Student: The target is the Fe-S cluster assembly iron-binding protein IscA from Micrococcales: MLTVTDNAQAAVKGLTADQTLPESAGLRLSLADDPGKLEVAVVSQPQPTDQVVAGSDANVYVAEDCAEVLEDQTLDAGQTADGIGFSLVPQHAG

The starting design is a nanobody, numbered sequentially like the target: QVQLQESGGGLVEAGGSLRLSCLGSGLLSSLLAVGWFRQAPGKEREFVASIRHVDGKTNYADSVKGRFTISRDNAKNTVYLQMSSLKPEDTAVYYCAGSLGFGYDVWGQGTQVTVSS

Here is the predicted structure of the unmutated complex.
């Protein structure tokens, strides 16, 4: 199952801090049109088939079509030249 | 961690064909996608083609559409770039690269393709 660092949890909380969003709002990872990219979106709730990432204070959802590729990954976030950016790090450090 | 190694580069005449291979040291299925990029001397590296592992979805740069075909062979843990109707403008070092979903972070060493007129 995908895991989420403290930095990524903080980033998601910031992105979902809008008072007009329900408490179920979260960050959803899904396949993008570009084969090399995941889509990252703020959503008001998960879809019925989404995986809900356990052990995260912030809501993180994984679409069924990308759950397998993310199984052994950790979602991280950090500051980049263009603002906050997400990244993936393998759970098994060699 | 997956490592990538290209092969199949060489010298070929204009109008000819060449097939590049990208072999993974670990399962390529651990990557969201594999792509081919190329860089000619004095130019920026450019996207050529990509294939997503889970569903086989492909994408091609406009400059190669209809001439190049990306494909995969899961049993051989290999992604191919079939190049046909080659032009001198296709001369470049071709790189195989892998993406987990937020950019291409795994790169091969490159293989030279030279198309003579």
């Amino acid at each position: 199952m995908l895991t989420v660092t403290d930095n990524a949890q903080a980033a998601v909380k910031g992105l979902t801090a809008d008072q007009t969003l329900p408490e179920s709002a979260g960050l959803r990872l899904s396949l993008a049109d570009d084969p090399g990219k995941l889509e990252v979106a703020v959503v008001s709730q998960p879809q019925p088939t989404d995986q809900v990432v356990a052990g995260s204070d912030a809501n993180v959802y994984v679409a069924e079509d990308c759950a397998e590729v993310l199984e052994d990954q950790t979602l991280d976030a950090g500051q980049t030249a263009d603002g906050i950016g997400f990244s993936l790090v393998p759970q098994h450090a060699g | 961690q997956v490592q990538l190694q290209e092969s199949g580069g060489g010298l070929v005449e204009a109008g000819g064909s060449l097939r590049l291979s990208c072999l993974g040291s670990g399962l390529l299925s651990s990557l969201l996608a594999v792509g081919w990029f190329r860089q000619a001397p004095g130019k920026e590296r450019e996207f050529v083609a990509s294939i997503r592992h889970v569903d086989g979805k492909t994408n091609y740069a406009d400059s190669v559409k209809g001439r190049f075909t990306i494909s995969r062979d899961n049993a051989k843990n290999t992604v191919y770039l079939q190049m046909s109707s080659l032009k001198p403008e296709d001369t470049a070092v071709y790189y195989c690269a892998g993406s987990l979903g937020f950019g291409y972070d795994v790169w091969g060493q490159g293989t030279q393709v030279t198309v003579s007129s």

How does it sit?

Tutor: Every structure and binding effect here is predicted rather than measured. The binder's CDR3 lays Phe102 on a largely hydrophobic patch of target strands, while its Gly101 makes a backbone hydrogen bond with target Leu38. CDR2, including Arg52, meets the target from Leu31 to Pro35 in the adjoining loop. In CDR1, Leu32 rests on target Lys37, Leu38 and Val69. This design is our reference until a candidate outranks it.

Student: The first candidate carries p.Ala33Ile and p.Gly101Asp. Binder Ala33 grazes target Pro35 and Gly36, and the glycine makes that backbone bond. Is it predicted to improve on the reference?

Tutor: No, it is a large step backward, with no reliable pose. Either larger side chain may crowd the interface, and aspartate would be costly to bury, but their effects cannot be separated.

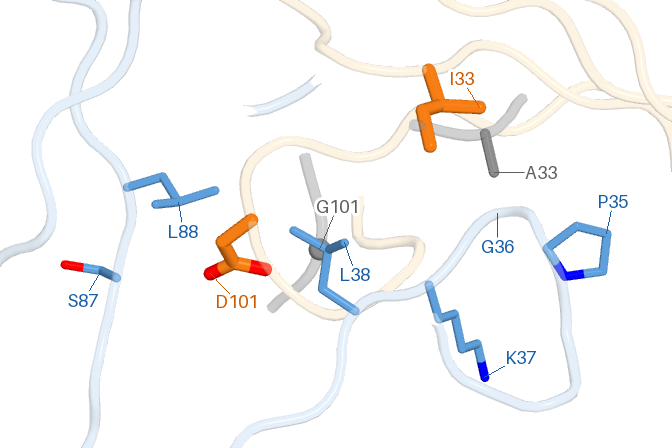
Mutations p.Gly101Asp and p.Ala33Ile near target Pro35, Gly36 and Leu38, with old side chains gray, new ones orange and target residues blue. The close-ups each come from a single predicted structure, whose polar contacts are dashed; only those that persist from model to model count as bonds in the text.

Student: Is p.Arg52Gly with p.Leu100Arg worth pursuing? Binder Arg52 lies against target Leu31 and Pro35 and hydrogen-bonds to the backbone of target Ala32. Binder Leu100 meets target Gln73 and Leu88.

Tutor: No, predicted binding is far worse, and no convincing pose emerges. Glycine cannot replace the arginine's packing or hydrogen bond, a plausible cause, though both mutations may contribute.

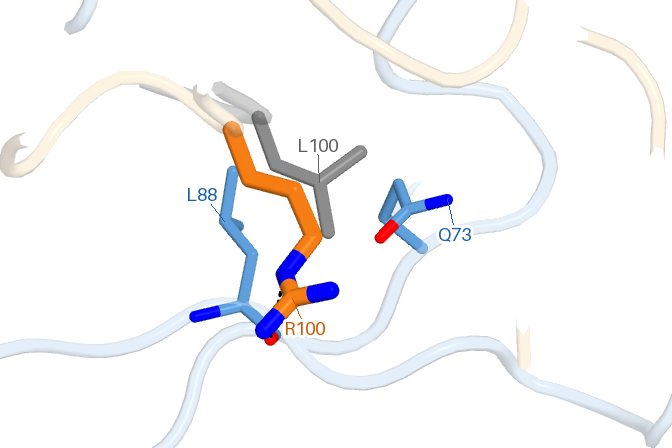
Mutation p.Leu100Arg beside target Gln73 and Leu88.

Student: Do p.Ser30Arg and p.Gly103Asp make the binder stick better? The serine only brushes target Val69, and the glycine target Gly36.

Tutor: Yes, predicted binding improves, and both enter the reference. Binder Arg30 lightly touches target Val69, Asp72 and Gln73. Binder Asp103 has no lasting contact, and Phe102 loses its packing against target Leu38. Attraction between the arginine and target Asp72 may help, but neither mutation is tested alone.

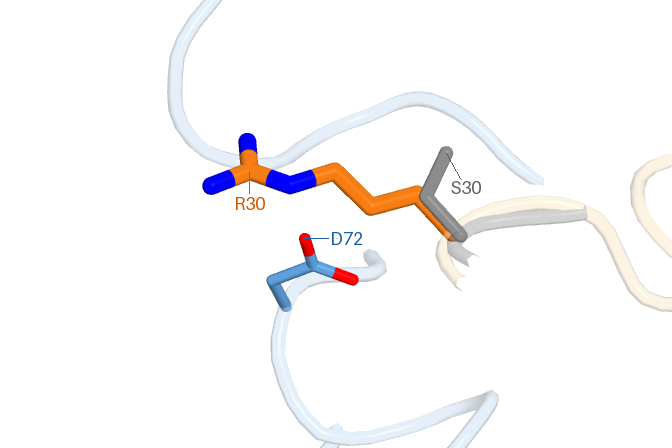
Mutation p.Ser30Arg with target Asp72.

Student: Binder Ser50 skims target Pro35, and binder Leu100 now rests on target Leu88 and Pro90. Tell me plainly whether p.Ser50Ile with p.Leu100Tyr helps or harms.

Tutor: The pair helps predicted binding and is carried forward. The isoleucine packs against target Pro35, while the tyrosine spans target Gln73, Leu88 and Pro90. Both offer more surface to nonpolar neighbours, so either could account for the gain.

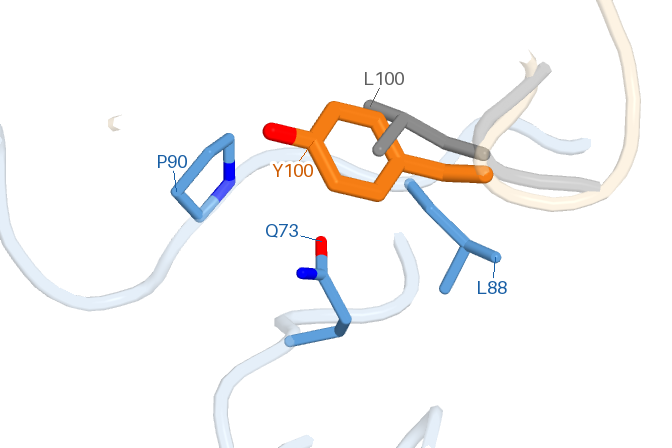
Mutation p.Leu100Tyr beside target Gln73, Leu88 and Pro90.

Student: Does p.Ile50Asn with p.Phe102Arg weaken or strengthen the grip? The isoleucine sits on target Pro35. The phenylalanine contacts target Leu38, Val40, Leu75, Phe86, Ser87 and Leu88, and its backbone bonds to target Lys37.

Tutor: It weakens the modelled grip. The asparagine keeps target Pro35 and hydrogen-bonds to target Asp34. The arginine bonds to the backbone of target Phe86 but gives up target Leu38 and Leu75. Binder Lys57 also loses its bond to target Asp33, and binder Tyr100 its contact with target Leu88. The new polar bonds apparently cannot repay these losses.

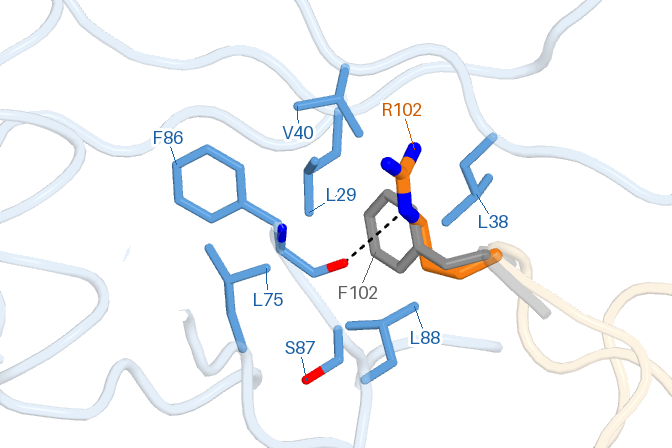
Mutation p.Phe102Arg among target Leu38, Val40, Leu75 and Phe86.

Student: Does p.Arg52Gly with p.Tyr104Ile weaken binding? The arginine holds target Leu31, Ala32 and Pro35, while the tyrosine hardly reaches target Gly36.

Tutor: Yes, greatly, in the prediction. The glycine only skims target Pro35 and Gly36, and the isoleucine finds no steady partner. Binder Leu32 and Ala33 gain packing, but binder Ser99 and Phe102 lose hydrogen bonds, suggesting that the interface shifts. Either mutation could be responsible.

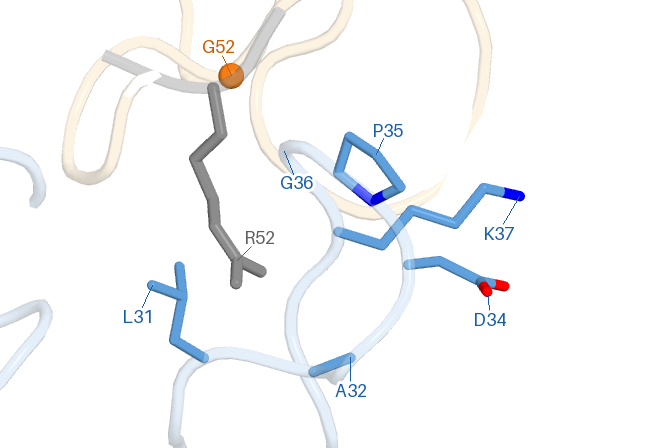
Mutation p.Arg52Gly near target Leu31, Ala32, Pro35 and Gly36.

Student: Is p.Ala33Ser with p.Phe102Ile predicted to be an improvement? The alanine grazes target Pro35 and Gly36, and the phenylalanine covers the hydrophobic patch.

Tutor: No, a step backward. The serine gains a hydrogen bond to the backbone of target Pro35, but the isoleucine retains only target Phe86, Ser87 and Leu88. It probably lacks the ring's reach across the patch.

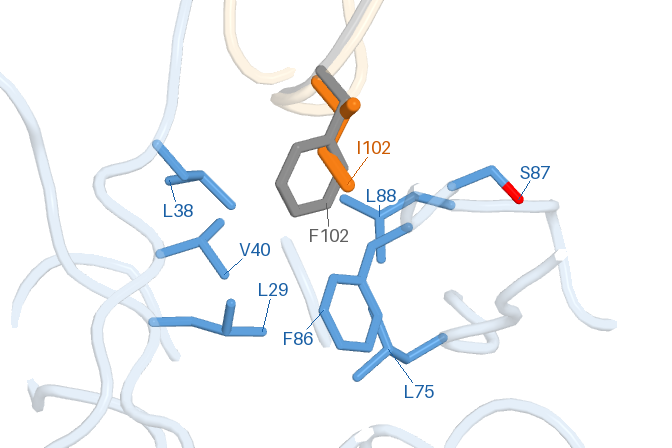
Mutation p.Phe102Ile among target Leu38, Val40, Phe86 and Leu88.

Student: Binder Thr58 brushes target Pro35, and binder Tyr100 lies on target Gln73, Leu88 and Pro90. Is p.Thr58Arg with p.Tyr100Arg worth pursuing?

Tutor: Not for binding, which is predicted to be about the same, so the reference stays. Binder Arg58 remains marginal, while Arg100 keeps target Leu88 and Pro90, perhaps through its hydrocarbon stem. That tolerance hints that p.Arg52Gly is the greater problem in the second candidate.

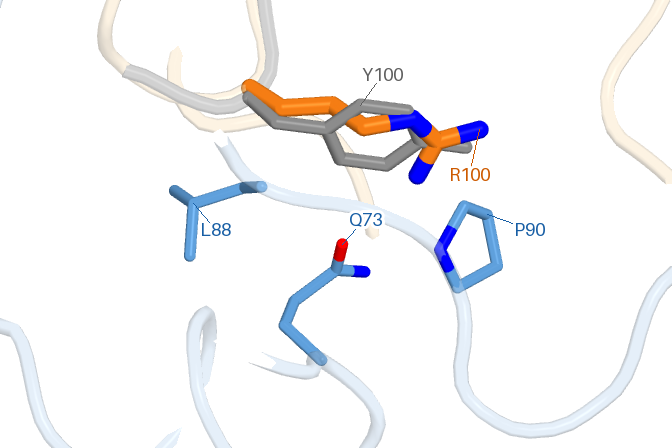
Mutation p.Tyr100Arg beside target Gln73, Leu88 and Pro90.

Student: Does p.Arg52Leu alone make the binder stick better? It replaces the side chain touching target Leu31, Ala32 and Pro35.

Tutor: No, computed binding is far worse, with no dependable pose. Here the position is isolated. Leucine offers nonpolar surface, but presumably misses arginine's length and its ability to donate a hydrogen bond to the target backbone.

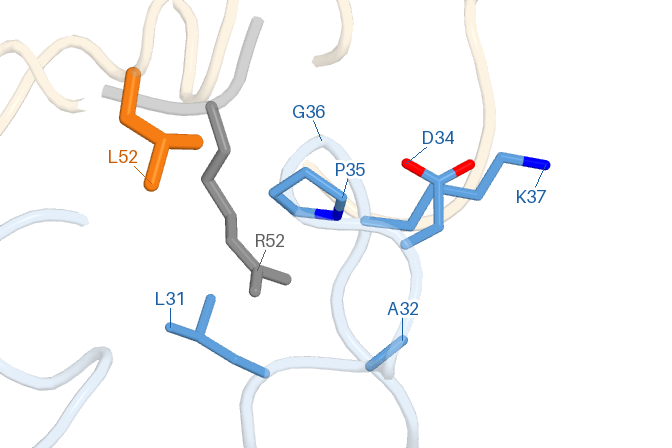
Mutation p.Arg52Leu near target Leu31, Ala32 and Pro35.

Student: Binder Ser99 touches target Gly36 and hydrogen-bonds to its backbone. Does p.Ser99Gly help or harm?

Tutor: It harms predicted binding. The glycine makes no stable contact, binder Val54 leaves target Leu31, and binder Tyr100 leaves target Leu88 and Pro90. The serine's hydroxyl may anchor CDR3, whereas glycine would let it flex.

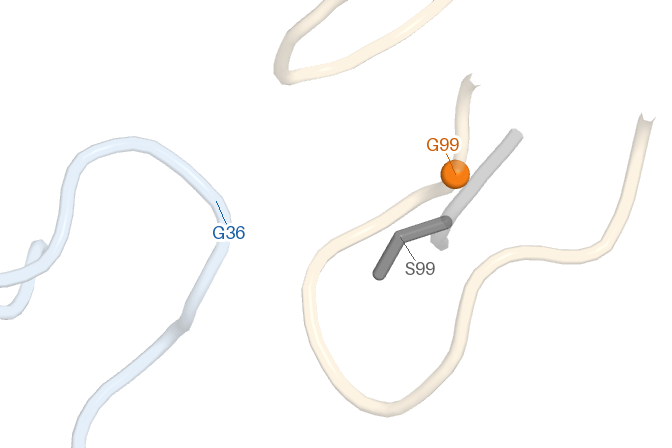
Mutation p.Ser99Gly beside target Gly36.

Student: In the current reference, binder Arg30 forms a salt bridge with target Asp72, and binder Arg52 still holds target Leu31, Ala32 and Pro35. Does p.Arg30Ser with p.Arg52Gly weaken or strengthen the grip?

Tutor: It sharply weakens the predicted grip. The salt bridge goes, though the serine's backbone bonds to target Gln73. The glycine scarcely reaches target Pro35, and binder Asn59 loses that proline too. This fits the other replacements of binder Arg52, leaving the bridge's own value uncertain.

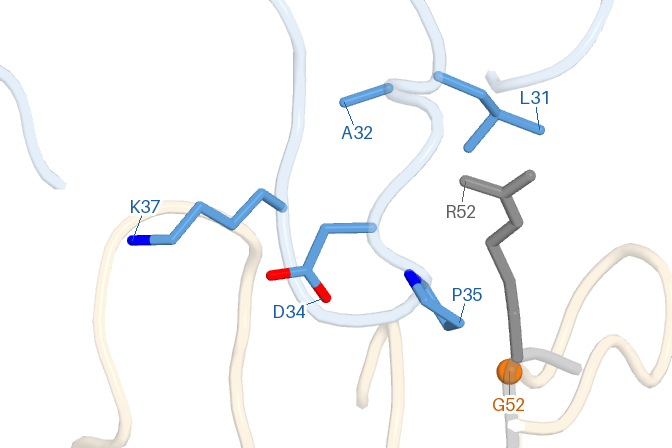
Mutation p.Arg52Gly with target Leu31, Ala32 and Pro35.

Student: Does p.Leu31Arg with p.Phe102Leu weaken binding? The binder's own Leu31 just grazes target Val69, while its Phe102 spans the hydrophobic patch.

Tutor: Yes, the predicted loss is large. The arginine still only grazes target Val69, and the new leucine keeps just target Phe86, Ser87 and Leu88. As with isoleucine, being hydrophobic seems insufficient here, although the added charge may also cost something.

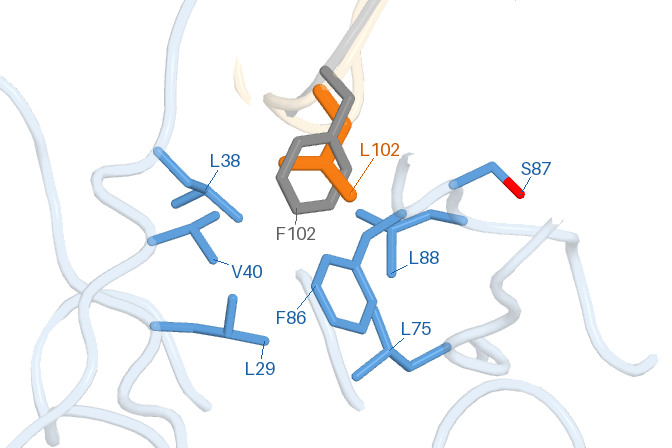
Mutation p.Phe102Leu among target Leu38, Val40, Phe86 and Leu88.

Student: Is p.Leu31Phe, at that same light contact with target Val69, predicted to improve on the reference?

Tutor: Yes, and it becomes the new reference. The ring also only brushes target Val69, so the contacts do not explain the gain. It might steady the shape of CDR1, but that is conjecture.

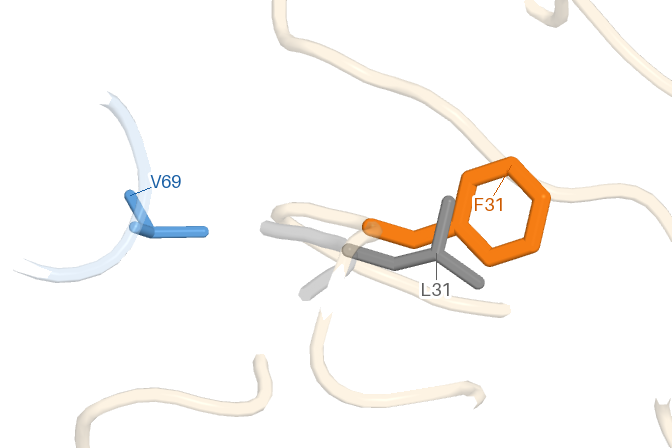
Mutation p.Leu31Phe beside target Val69.

Student: Binder Tyr104 makes only glancing contact with target Gly36. Is p.Tyr104Arg worth pursuing?

Tutor: No, it is expected to bind far worse. The arginine has no persistent target contact, and binder Tyr100 loses target Pro90. That hardly explains so large a drop. Perhaps the original tyrosine supports CDR3 from within the binder.

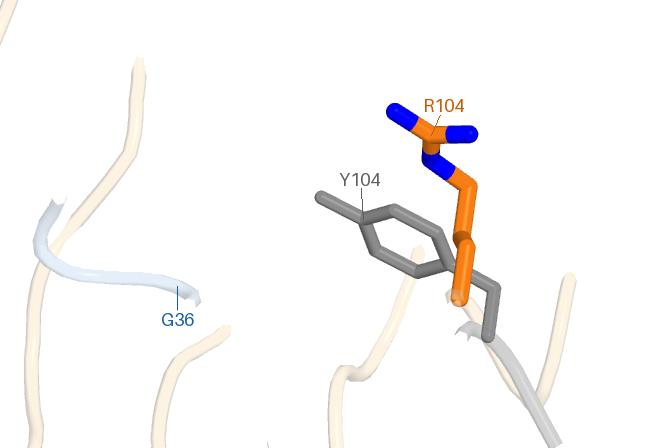
Mutation p.Tyr104Arg near target Gly36.

Student: Do p.Arg52Lys and p.Val54Gly make it stick better? The arginine engages target Leu31, Ala32 and Pro35, and the valine meets target Leu31 and Val69.

Tutor: No, predicted binding is far worse, without a trustworthy pose. Lysine keeps the charge but lacks arginine's flat, hydrogen-bonding tip, and glycine removes the valine's packing surface. Either loss could matter.

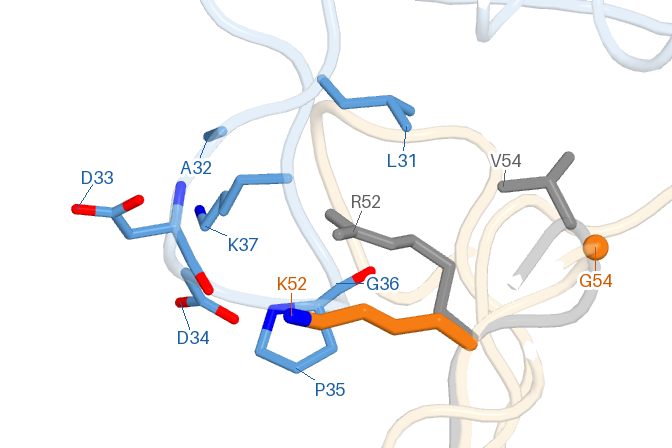
Mutations p.Arg52Lys and p.Val54Gly, overlaid on the reference pose, near target Leu31, Ala32 and Pro35.

Student: Binder Ile50 rests on target Pro35, and binder Gly101 pairs backbones with target Leu38. Does p.Ile50Val with p.Gly101Trp help or harm?

Tutor: It harms predicted binding severely. Both contacts survive, and the tryptophan adds packing against target Val69, Leu70, Gln73 and Leu88. However, binder Arg30 loses its salt bridge, and binder Tyr100 loses target Gln73 and Leu88. The bulky ring probably displaces its neighbours, though the valine may share the blame.

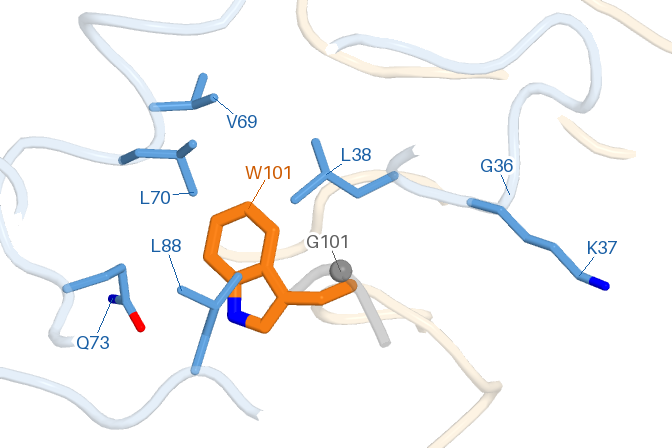
Mutation p.Gly101Trp among target Leu38, Val69, Leu70, Gln73 and Leu88.

Student: Does p.Leu32Lys with p.Phe102Asn weaken binding? The leucine lies against target Lys37 and Leu38, and the phenylalanine covers the hydrophobic patch.

Tutor: Yes, drastically in the prediction, which gives no credible pose. The new lysine may repel target Lys37, and small, polar asparagine seems poorly suited to the patch.

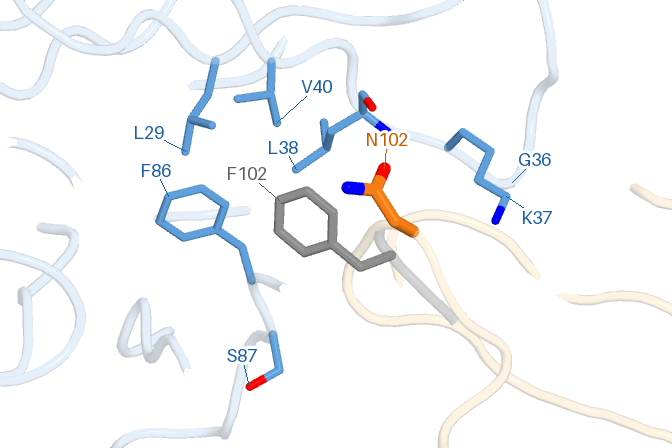
Mutation p.Phe102Asn, overlaid on the reference pose, near target Leu38, Val40 and Phe86.

Student: Which design comes out best overall?

Tutor: The one carrying p.Ser30Arg, p.Leu31Phe, p.Ser50Ile, p.Leu100Tyr and p.Gly103Asp. It has a confidently modelled interface and is predicted to bind far better than the start: QVQLQESGGGLVEAGGSLRLSCLGSGLLSRFLAVGWFRQAPGKEREFVAIIRHVDGKTNYADSVKGRFTISRDNAKNTVYLQMSSLKPEDTAVYYCAGSYGFDYDVWGQGTQVTVSS

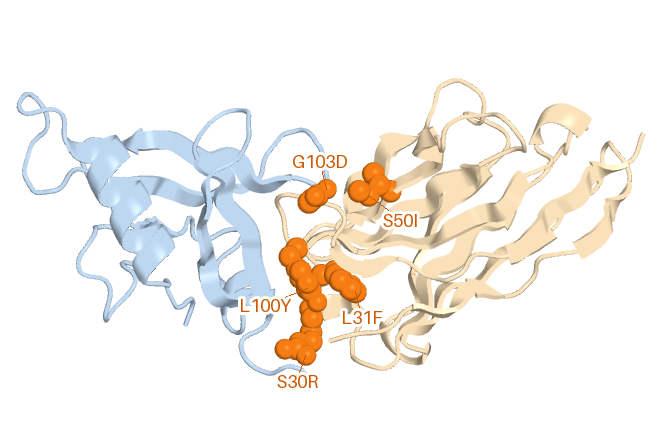
The final complex, with the target pale blue, the binder pale orange and side chains that differ from the start as orange spheres.

Student: What does this target want from a binder?

Tutor: The predictions favor an aromatic ring at binder position 102, reaching across target Leu38, Val40, Leu75 and Phe86, although every replacement there comes with another mutation. They favor binder Arg52 and Ser99, whose side chains hydrogen-bond to the target loop's backbone, and a small Gly101 pairing with target Leu38.

Around that core, they favor nonpolar binder residues at 32, 50 and 54, tyrosine at 100, where arginine also seems tolerated, and Arg30 facing target Asp72. These preferences rest on paired mutations. Single mutations support the binder's aromatic Phe31 and Tyr104, despite their slight target contact.

The predictions argue against replacing binder Arg52, putting polar or smaller aliphatic side chains at 102, and adding bulk or charge at 101. A new contact seems to be worth little if it costs the packing already in place.